Nanobody designs against a bacterial coiled coil protein

The target is a bacterial coiled coil domain-containing protein, or possibly one domain of it. Its site spans two helical stretches: one is rich in glutamate, while the other offers polar and hydrophobic side chains and leads into a short terminal loop.

Target sequence: MSKKDELVHEIKAQIDEWSAEIEILEKQIEKAKPDIKVKQEEQLSLLRNKYYEAKQKLLDVQSSSEEAWDDIKEGIEDSWKSIQSAFSKALLRFK

Starting nanobody: QVQLQESGGGLVQAGDSLRLSCAASGRTDSIKSMGWFRQAPGKEREFVAGITLKGGITHYADFVKGRFTISRDNVKNTVYLQMNSLKPEDTAVYYCAAGKRYLAAYRGDYVDYWGQGTQVTVSS

Computed backbone of the complex, before any changes:
């Protein structure tokens, strides 16, 4: 399995996990009191933004040729790591 | 359903290293994260380190400051905490934690399974 294919698999798995967490949080927010709900919607918006950034990253990786992959892989991997870190930090702060 | 067994605790001197292990057994296919908490006498249980079983995403408490490293062996369903440069303030019972949700083992209120704990004592 190529390094590109390994990254595609990793991002897809992460997107699935993040989607499930976002769904859980949406249900929690629906039941929250109004002043708590406002703050939680702001936190959820950050999580959604990172989720969409991950989906775009997946498309970027999938659309790259094998020839181009060696030139861009480091930048893509660094960007992906940054997206993961941001989502994880935001999720851990969710109240 | 899921049992967590810690090992590797003990009595050491300041500056020493210890490696804690936590083996998970039972319905381990449901676990998405594992981690370590600690509790010193008279203090609340506090997060030390966590890792996701897919992706290997790690987080550490600020007090770790690069001294501890969490790692996993998914074949053995085991996580490790390598504890270097130990200080007397690291003295505590260390608990393995596991969670069914993404990052659940990183927040005490979300932990699904706890181990029994292993004592780490660091003397000066």
């Amino acid at each position: 399995m190529s390094k590109k294919d390994e990254l595609v698999h990793e991002i897809k798995a992460q997107i699935d996990e993040w989607s499930a967490e976002i769904e859980i949080l949406e249900k929690q927010i629906e039941k929250a009191k109004p002043d708590i709900k406002v703050k939680q919607e702001e936190q959820l918006s950050l999580l959604r933004n990172k989720y969409y950034e991950a989906k775009q990253k997946l498309l970027d990786v999938q659309s790259s040729s094998e020839e181009a992959w060696d030139d861009i892989k480091e930048g893509i991997e660094d960007s992906w790591k940054s997206i993961q870190s941001a989502f994880s930090k935001a999720l851990l702060r969710f109240k | 359903q899921v049992q967590l067994q810690e090992s590797g605790g003990g009595l050491v001197q300041a500056g020493d290293s210890l490696r804690l292990s936590c083996a998970a057994s039972g319905r381990t296919d449901s676990i998405k994260s594992m981690g370590w908490f600690r509790q010193a006498p008279g203090k609340e249980r506090e997060f030390v380190a966590g890792i996701t079983l897919k992706g290997g995403i790690t987080h550490y408490a600020d007090f770790v400051k690069g001294r501890f490293t969490i790692s996993r062996d998914n074949v053995k369903n085991t996580v490790y905490l390598q504890m270097n440069s130990l200080k007397p303030e690291d003295t505590a019972v260390y608990y393995c934690a596991a969670g069914k949700r993404y990052l659940a083992a990183y927040r005490g209120d979300y932990v699904d399974y706890w181990g029994q704990g292993t004592q780490v004592t660091v003397s000066s």

Numbering runs sequentially along each chain and follows no antibody scheme. All structures here are computed, as is every verdict on whether an edit helps, harms or preserves binding; nothing is measured.

The starting binder mainly uses CDR3. Its Arg101 and Tyr102 meet the first target helix around Glu21, with Tyr102 also reaching the second, and its Leu103, Tyr106 and Arg107 gather around target Leu92. From CDR2, Ile57 touches target Gln84, and His59 touches Ser88 and Leu92. Each mutant is made from and compared with the reference, the best design so far.

Mutant 1. Tyr102Ala is expected to be a much weaker binder. The CDR3 tyrosine lies against target Gln14, Glu17, Trp18, Glu21, Phe87 and Leu91, and hydrogen bonds to Trp18. Alanine yields no reliable pose. Losing a ring that spans both helices may contribute, though this does not establish that the position needs bulk.

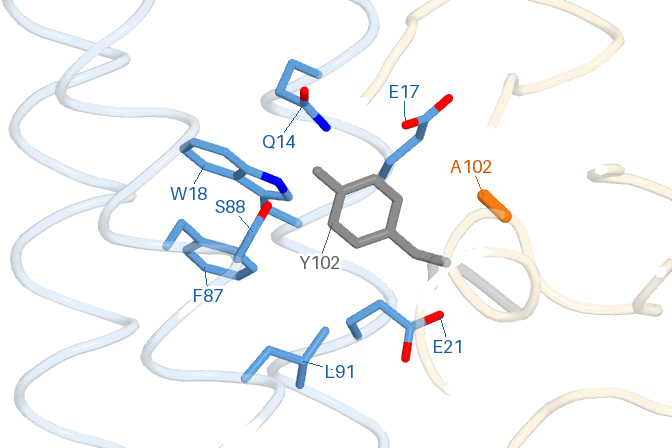
Tyr102Ala near target Trp18, Glu21, Phe87 and Leu91, with the old side chain gray, the new one orange and target residues blue. Only one of the repeated predictions is pictured each time, with dashes for its possible hydrogen bonds; a bond that most other predictions lack is treated as absent in the text.

Mutant 2. With Lys32Ser + Ile57Leu + Arg101Phe + Leu103Phe, predicted binding is far weaker, and the binder cannot be placed with confidence. Phenylalanine cannot reproduce the salt bridge from Arg101 to target Glu21, and a ring at 103 may fit poorly where leucine meets target Ser88, Leu91 and Leu92. The edits' separate effects are unknown.

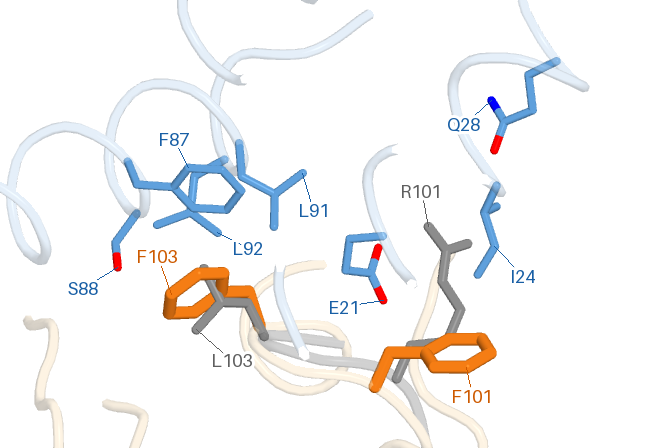
Arg101Phe and Leu103Phe, laid onto the earlier pose, near target Glu21, Ile24, Leu91 and Leu92.

Mutant 3. Lys54Arg is a better predicted binder. The CDR2 lysine has no consistent target contact, whereas arginine forms a salt bridge with target Glu10 and rests on Ala13. Its longer reach and broad, positive guanidinium group probably suit this acidic helix. This mutant becomes the reference.

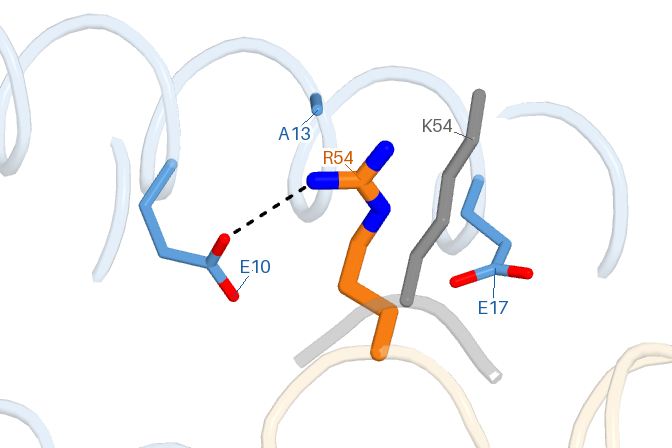
Lys54Arg with target Glu10, Ala13 and Glu17.

Mutant 4. Arg54Tyr is a poorer predicted binder. The neutral ring gives up the salt bridge to target Glu10 and leans on His9, and the pose shifts. Binder Thr52 and the Gly55 backbone gain hydrogen bonds to target Glu10, and Thr58 gains one to Lys81. However, Arg101 loses its salt bridge to target Glu21, and Tyr102 leaves Trp18 and Leu91. The new polar contacts apparently do not repay these losses, and Arg54 stays.

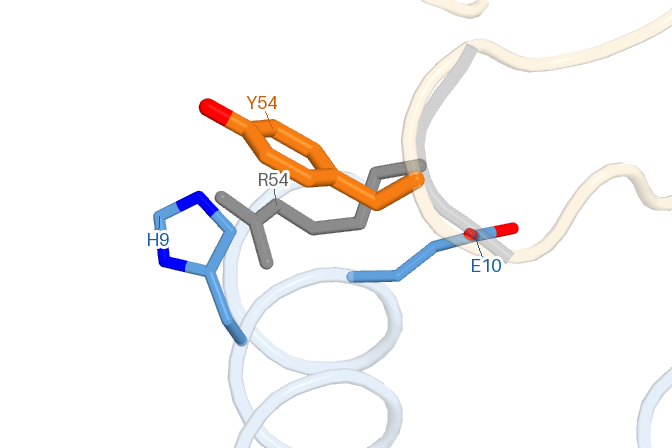
Arg54Tyr near target His9 and Glu10, with the old binder laid onto the new pose.

Mutant 5. Predicted binding is much weaker for Arg54Lys + Lys100Leu + Tyr106Leu + Arg107Phe. No dependable pose emerges. The set undoes the useful arginine at 54, replaces Tyr106 and Arg107, both of which touch target Leu92, and alters Lys100, which has no stable contact. Adding hydrophobic side chains to CDR3 is evidently not enough in this combination.

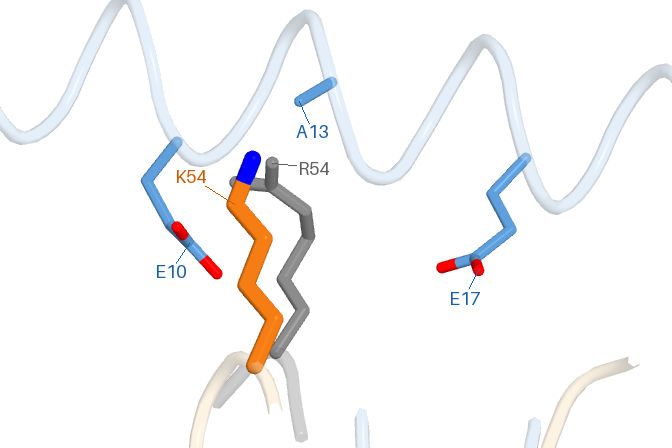
Arg54Lys, laid onto the earlier pose, near target Glu10, Ala13 and Glu17.

Mutant 6. Lys32Ser + Arg54Lys + Arg101Glu + Leu103His is expected to be a far weaker binder, and its placement is uncertain. Glutamate at 101 would face target Glu21 with a like charge, and histidine brings a polar ring to target Leu91 and Leu92. Either could hurt, as could losing Arg54.

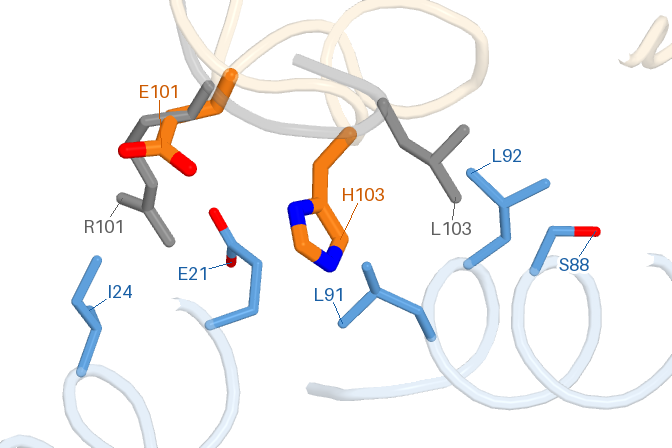
Leu103His and Arg101Glu, laid onto the earlier pose, near target Glu21, Leu91 and Leu92.

Mutant 7. Ile57Thr + Tyr102Val + Leu103Phe + Tyr110Phe is a much poorer predicted binder, with no trustworthy pose. Valine cannot make the tyrosine's hydrogen bond to target Trp18, and the neighboring Leu103, which also touches target Leu91, changes shape at the same time. Threonine alters the contact with target Gln84, while Tyr110 has no regular contact to lose. No one edit can be blamed.

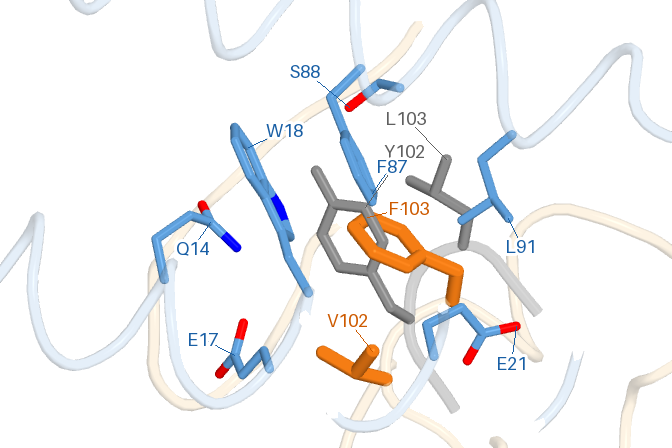
Tyr102Val and Leu103Phe with target Trp18, Phe87, Ser88 and Leu91.

Mutant 8. For Tyr102Arg, predicted binding is far weaker. The reference tyrosine touches target Glu17, Trp18, Phe87 and Leu91, while the mutant finds no convincing pose. Despite the nearby glutamates, a charged group may be costly to bury among these hydrophobic side chains.

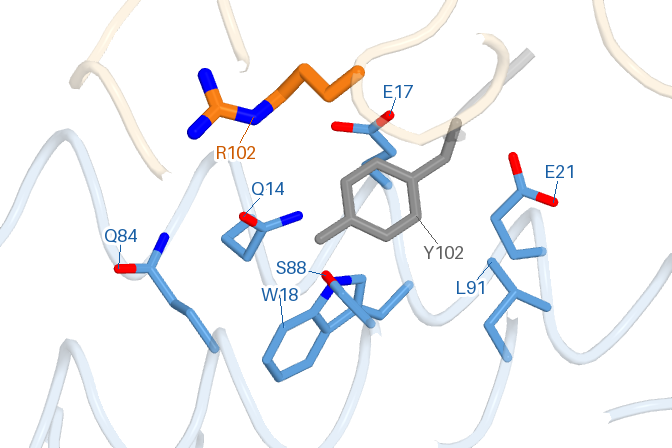
Tyr102Arg with target Glu17, Trp18, Glu21 and Leu91.

Mutant 9. Tyr110Arg leaves predicted binding about the same. This CDR3 tyrosine has no lasting contact, and arginine only grazes target Gln28, suggesting a tolerant position at the rim. Binder Lys32 gains a salt bridge to target Glu17 without evident benefit. The reference keeps Tyr110.

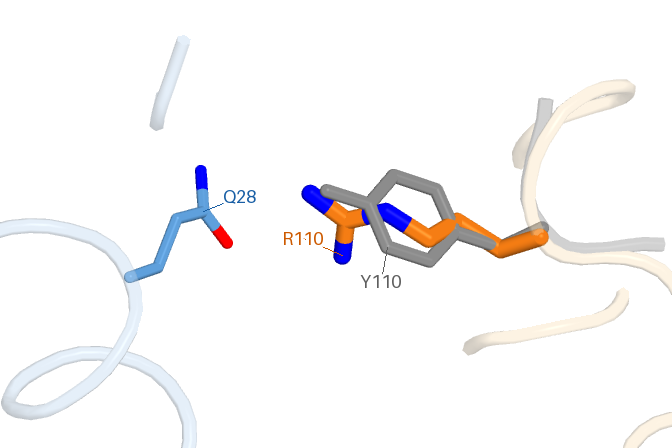
Tyr110Arg beside target Gln28.

Mutant 10. Arg54His + Arg101Asn + Leu103Met + Arg107Phe is a far poorer predicted binder, and its pose is unresolved. The arginines that pair with target Glu10 and Glu21 disappear together, and the side chains at 103 and 107, beside target Leu92, also change. Lost charge complementarity is a plausible but unisolated cause.

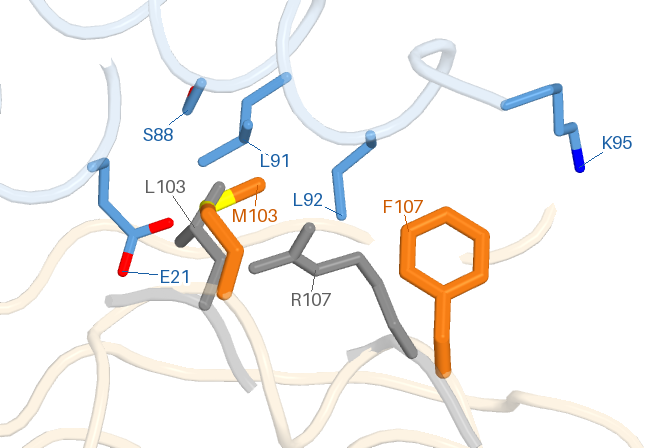
Leu103Met and Arg107Phe, laid onto the earlier pose, near target Ser88, Leu91, Leu92 and Lys95.

Mutant 11. Tyr102Glu is expected to be a weaker binder. The ring against target Trp18, Phe87 and Leu91 is gone, and no credible pose results. A carboxylate near target Glu17 and Glu21 would invite repulsion, although the contacts do not explain why the predicted loss is milder than with arginine.

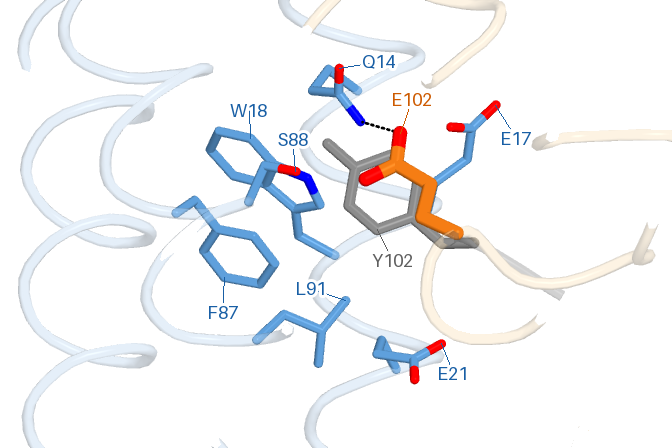
Tyr102Glu with target Glu17, Trp18, Glu21 and Leu91.

Mutant 12. With Arg54Lys + Tyr102Ser + Leu103Tyr + Arg107Phe, predicted binding is much weaker. The set removes the arginine that reaches target Glu10, shrinks position 102 and puts aromatic rings where Leu103 and Arg107 meet target Leu92. Without a firm pose, the damage cannot be apportioned.

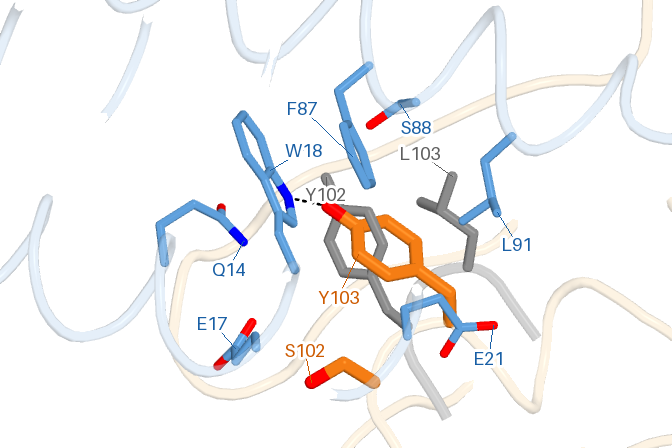
Leu103Tyr and Tyr102Ser with target Trp18, Phe87, Ser88 and Leu91.

Mutant 13. Tyr102Ser is expected to bind about as well as the reference. Serine gives up the ring's contacts and only brushes target Glu21 and Leu91. Binder Ile57 gains packing on target Ser85 and Arg101 on Glu21, while Arg107 leaves Leu92. The ring is therefore dispensable here, which points to the other edits, or the combination, in mutant 12. The contacts do not explain why serine is tolerated when alanine, in the starting design, is not. Tyr102 stays.

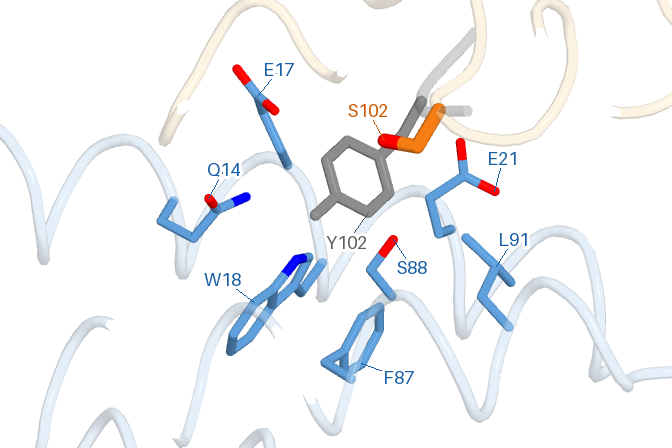
Tyr102Ser with target Trp18, Glu21, Phe87 and Leu91.

Mutant 14. Lys32Ile is expected to be a stronger binder. The CDR1 lysine scarcely reaches target Glu17, whereas isoleucine packs against it, perhaps along the nonpolar part of the glutamate. Binder Arg107 also gains a salt bridge to target Glu21, so some of the benefit may be indirect. This mutant is the new reference.

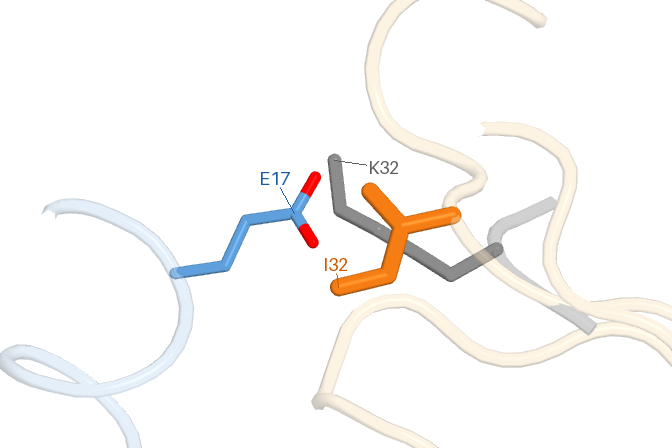
Lys32Ile beside target Glu17.

Mutant 15. Ser33Ala + Gly55Asp + Ile57Gln + Tyr102Leu is a better predicted binder. In CDR2, Asp55 packs on target Gln84, which glycine only skims, and Gln57 extends the old Gln84 contact to Ser85 and Ser88, a polar patch that should suit an amide. Leu102 loses the tyrosine's contacts with target Trp18, Phe87 and Ser88, but lies against Glu17, Glu21 and Leu91, with a backbone hydrogen bond to Glu21. Position 33, in CDR1, has no consistent contact before or after. Elsewhere, binder Arg54 gains packing on target Glu17, and Tyr106 hydrogen bonds to Ser88 and touches Leu91, while Leu103 leaves Ser88 and Leu92 and Arg107 loses its bridge to Glu21. The credit belongs to the whole set, which is carried forward.

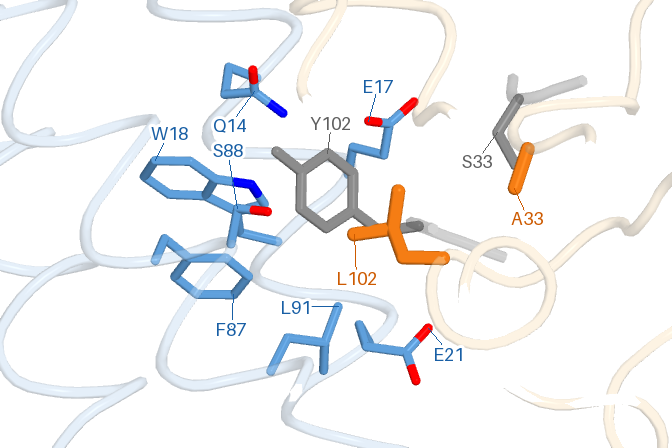
Tyr102Leu and Ser33Ala with target Glu17, Trp18, Glu21 and Leu91.

Mutant 16. Predicted binding is far weaker for Ile32Leu + Arg54Phe + Gln57Glu + Arg107Leu, which has no settled pose. Phenylalanine removes the salt bridge that Arg54 now makes to target Glu17, and leucine cannot supply the hydrogen bonds from Arg107 to the backbone of target Phe94 and Lys95. Position 57 gains a negative charge and 32 changes shape, so several causes are possible.

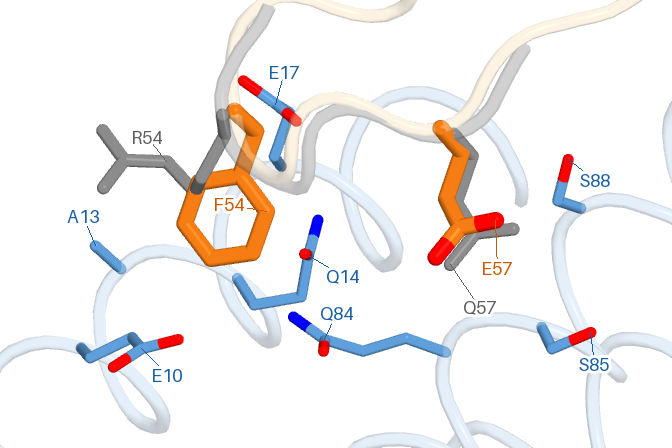
Arg54Phe and Gln57Glu, laid onto the earlier pose, near target Ala13, Glu17, Gln84 and Ser88.

Mutant 17. Gln57Asn + Arg101Gln + Leu102Lys + Arg107Val is a much poorer predicted binder and cannot be positioned reliably. It neutralizes the partner of target Glu21, puts a charge beside target Leu91, shortens the side chain facing Gln84 and removes the donor to the terminal loop. These likely costs cannot be separated.

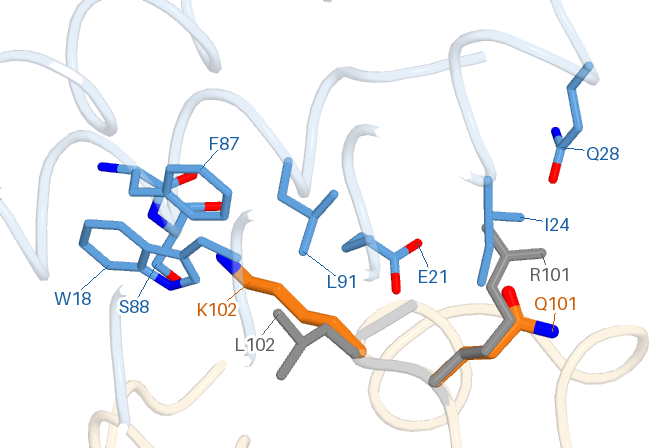
Leu102Lys and Arg101Gln, laid onto the earlier pose, near target Glu21, Ile24, Gln28 and Leu91.

Mutant 18. Leu102Asp is expected to be a far weaker binder. Leucine rests on target Glu17, Glu21 and Leu91, whereas aspartate gives no secure pose. Repulsion from the glutamates and the cost of burying a charge are reasonable explanations.

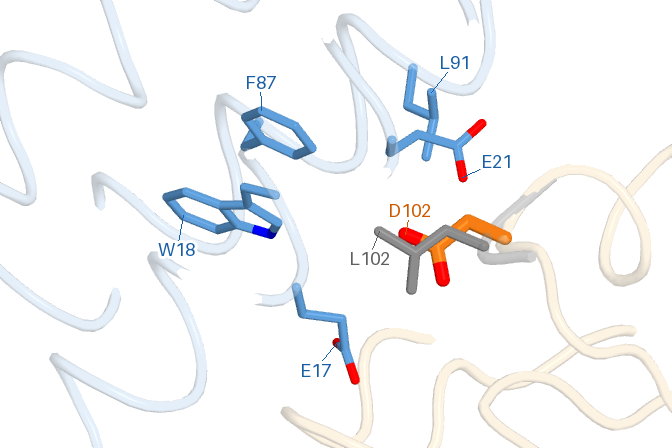
Leu102Asp, laid onto the earlier pose, near target Glu17, Glu21 and Leu91.

Mutant 19. With Leu102Ala, predicted binding is much weaker, and the pose is again in doubt. A methyl group probably cannot replace leucine's packing between target Glu21 and Leu91. Serine's earlier tolerance, in a different background, cautions against making size the whole explanation.

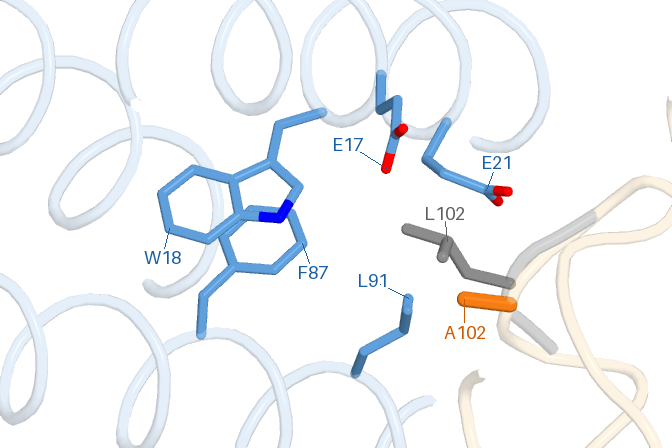
Leu102Ala with target Glu17, Trp18, Glu21 and Leu91.

The best design overall is mutant 15, which carries Lys32Ile + Ser33Ala + Lys54Arg + Gly55Asp + Ile57Gln + Tyr102Leu. It is expected to be a far stronger binder than the start, and its interface is modelled with moderate confidence.

Final nanobody: QVQLQESGGGLVQAGDSLRLSCAASGRTDSIIAMGWFRQAPGKEREFVAGITLRDGQTHYADFVKGRFTISRDNVKNTVYLQMNSLKPEDTAVYYCAAGKRLLAAYRGDYVDYWGQGTQVTVSS

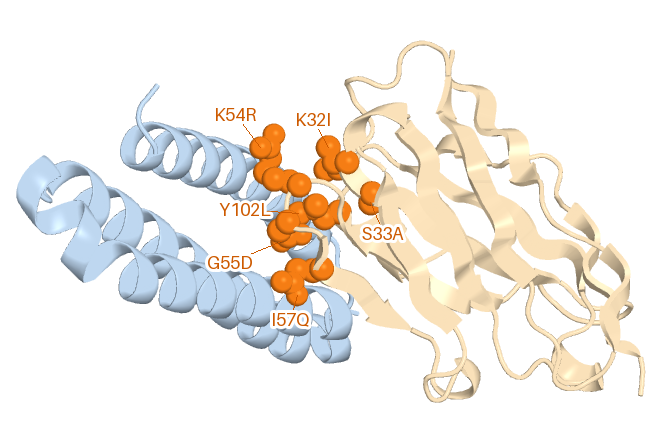
The final complex, with the target pale blue, the binder pale orange and side chains that differ from the start as orange spheres.

The predictions favor a binder that spans both helices and meets the acidic one with well-placed arginines. Arg54, which pairs with target Glu17 in the final design, outperforms lysine and tyrosine. Arg101 pairs with target Glu21, packs on Ile24 and hydrogen bonds to Gln28, though it is only ever replaced alongside other edits. At 32, isoleucine against target Glu17 is preferred to lysine.

Between the helices, binder position 102 favors an uncharged side chain: leucine in the final design, with tyrosine or serine workable earlier. On the second helix, binder Asp55 and Gln57 cover the polar patch around target Gln84, while Leu103, Tyr106 and His59 cover Leu91 and Leu92, and Arg107 holds the terminal loop's backbone. These roles rest on modelled contacts and combined edits. Binder Tyr110 hydrogen bonds to target Gln28 in the final design, but its position tolerates arginine in an earlier one.

The predictions argue against alanine or either charge at 102, and against giving up Arg54. Every combination that replaces Arg101, Leu103 or Arg107 is also a far poorer predicted binder, so these are best kept until tested singly.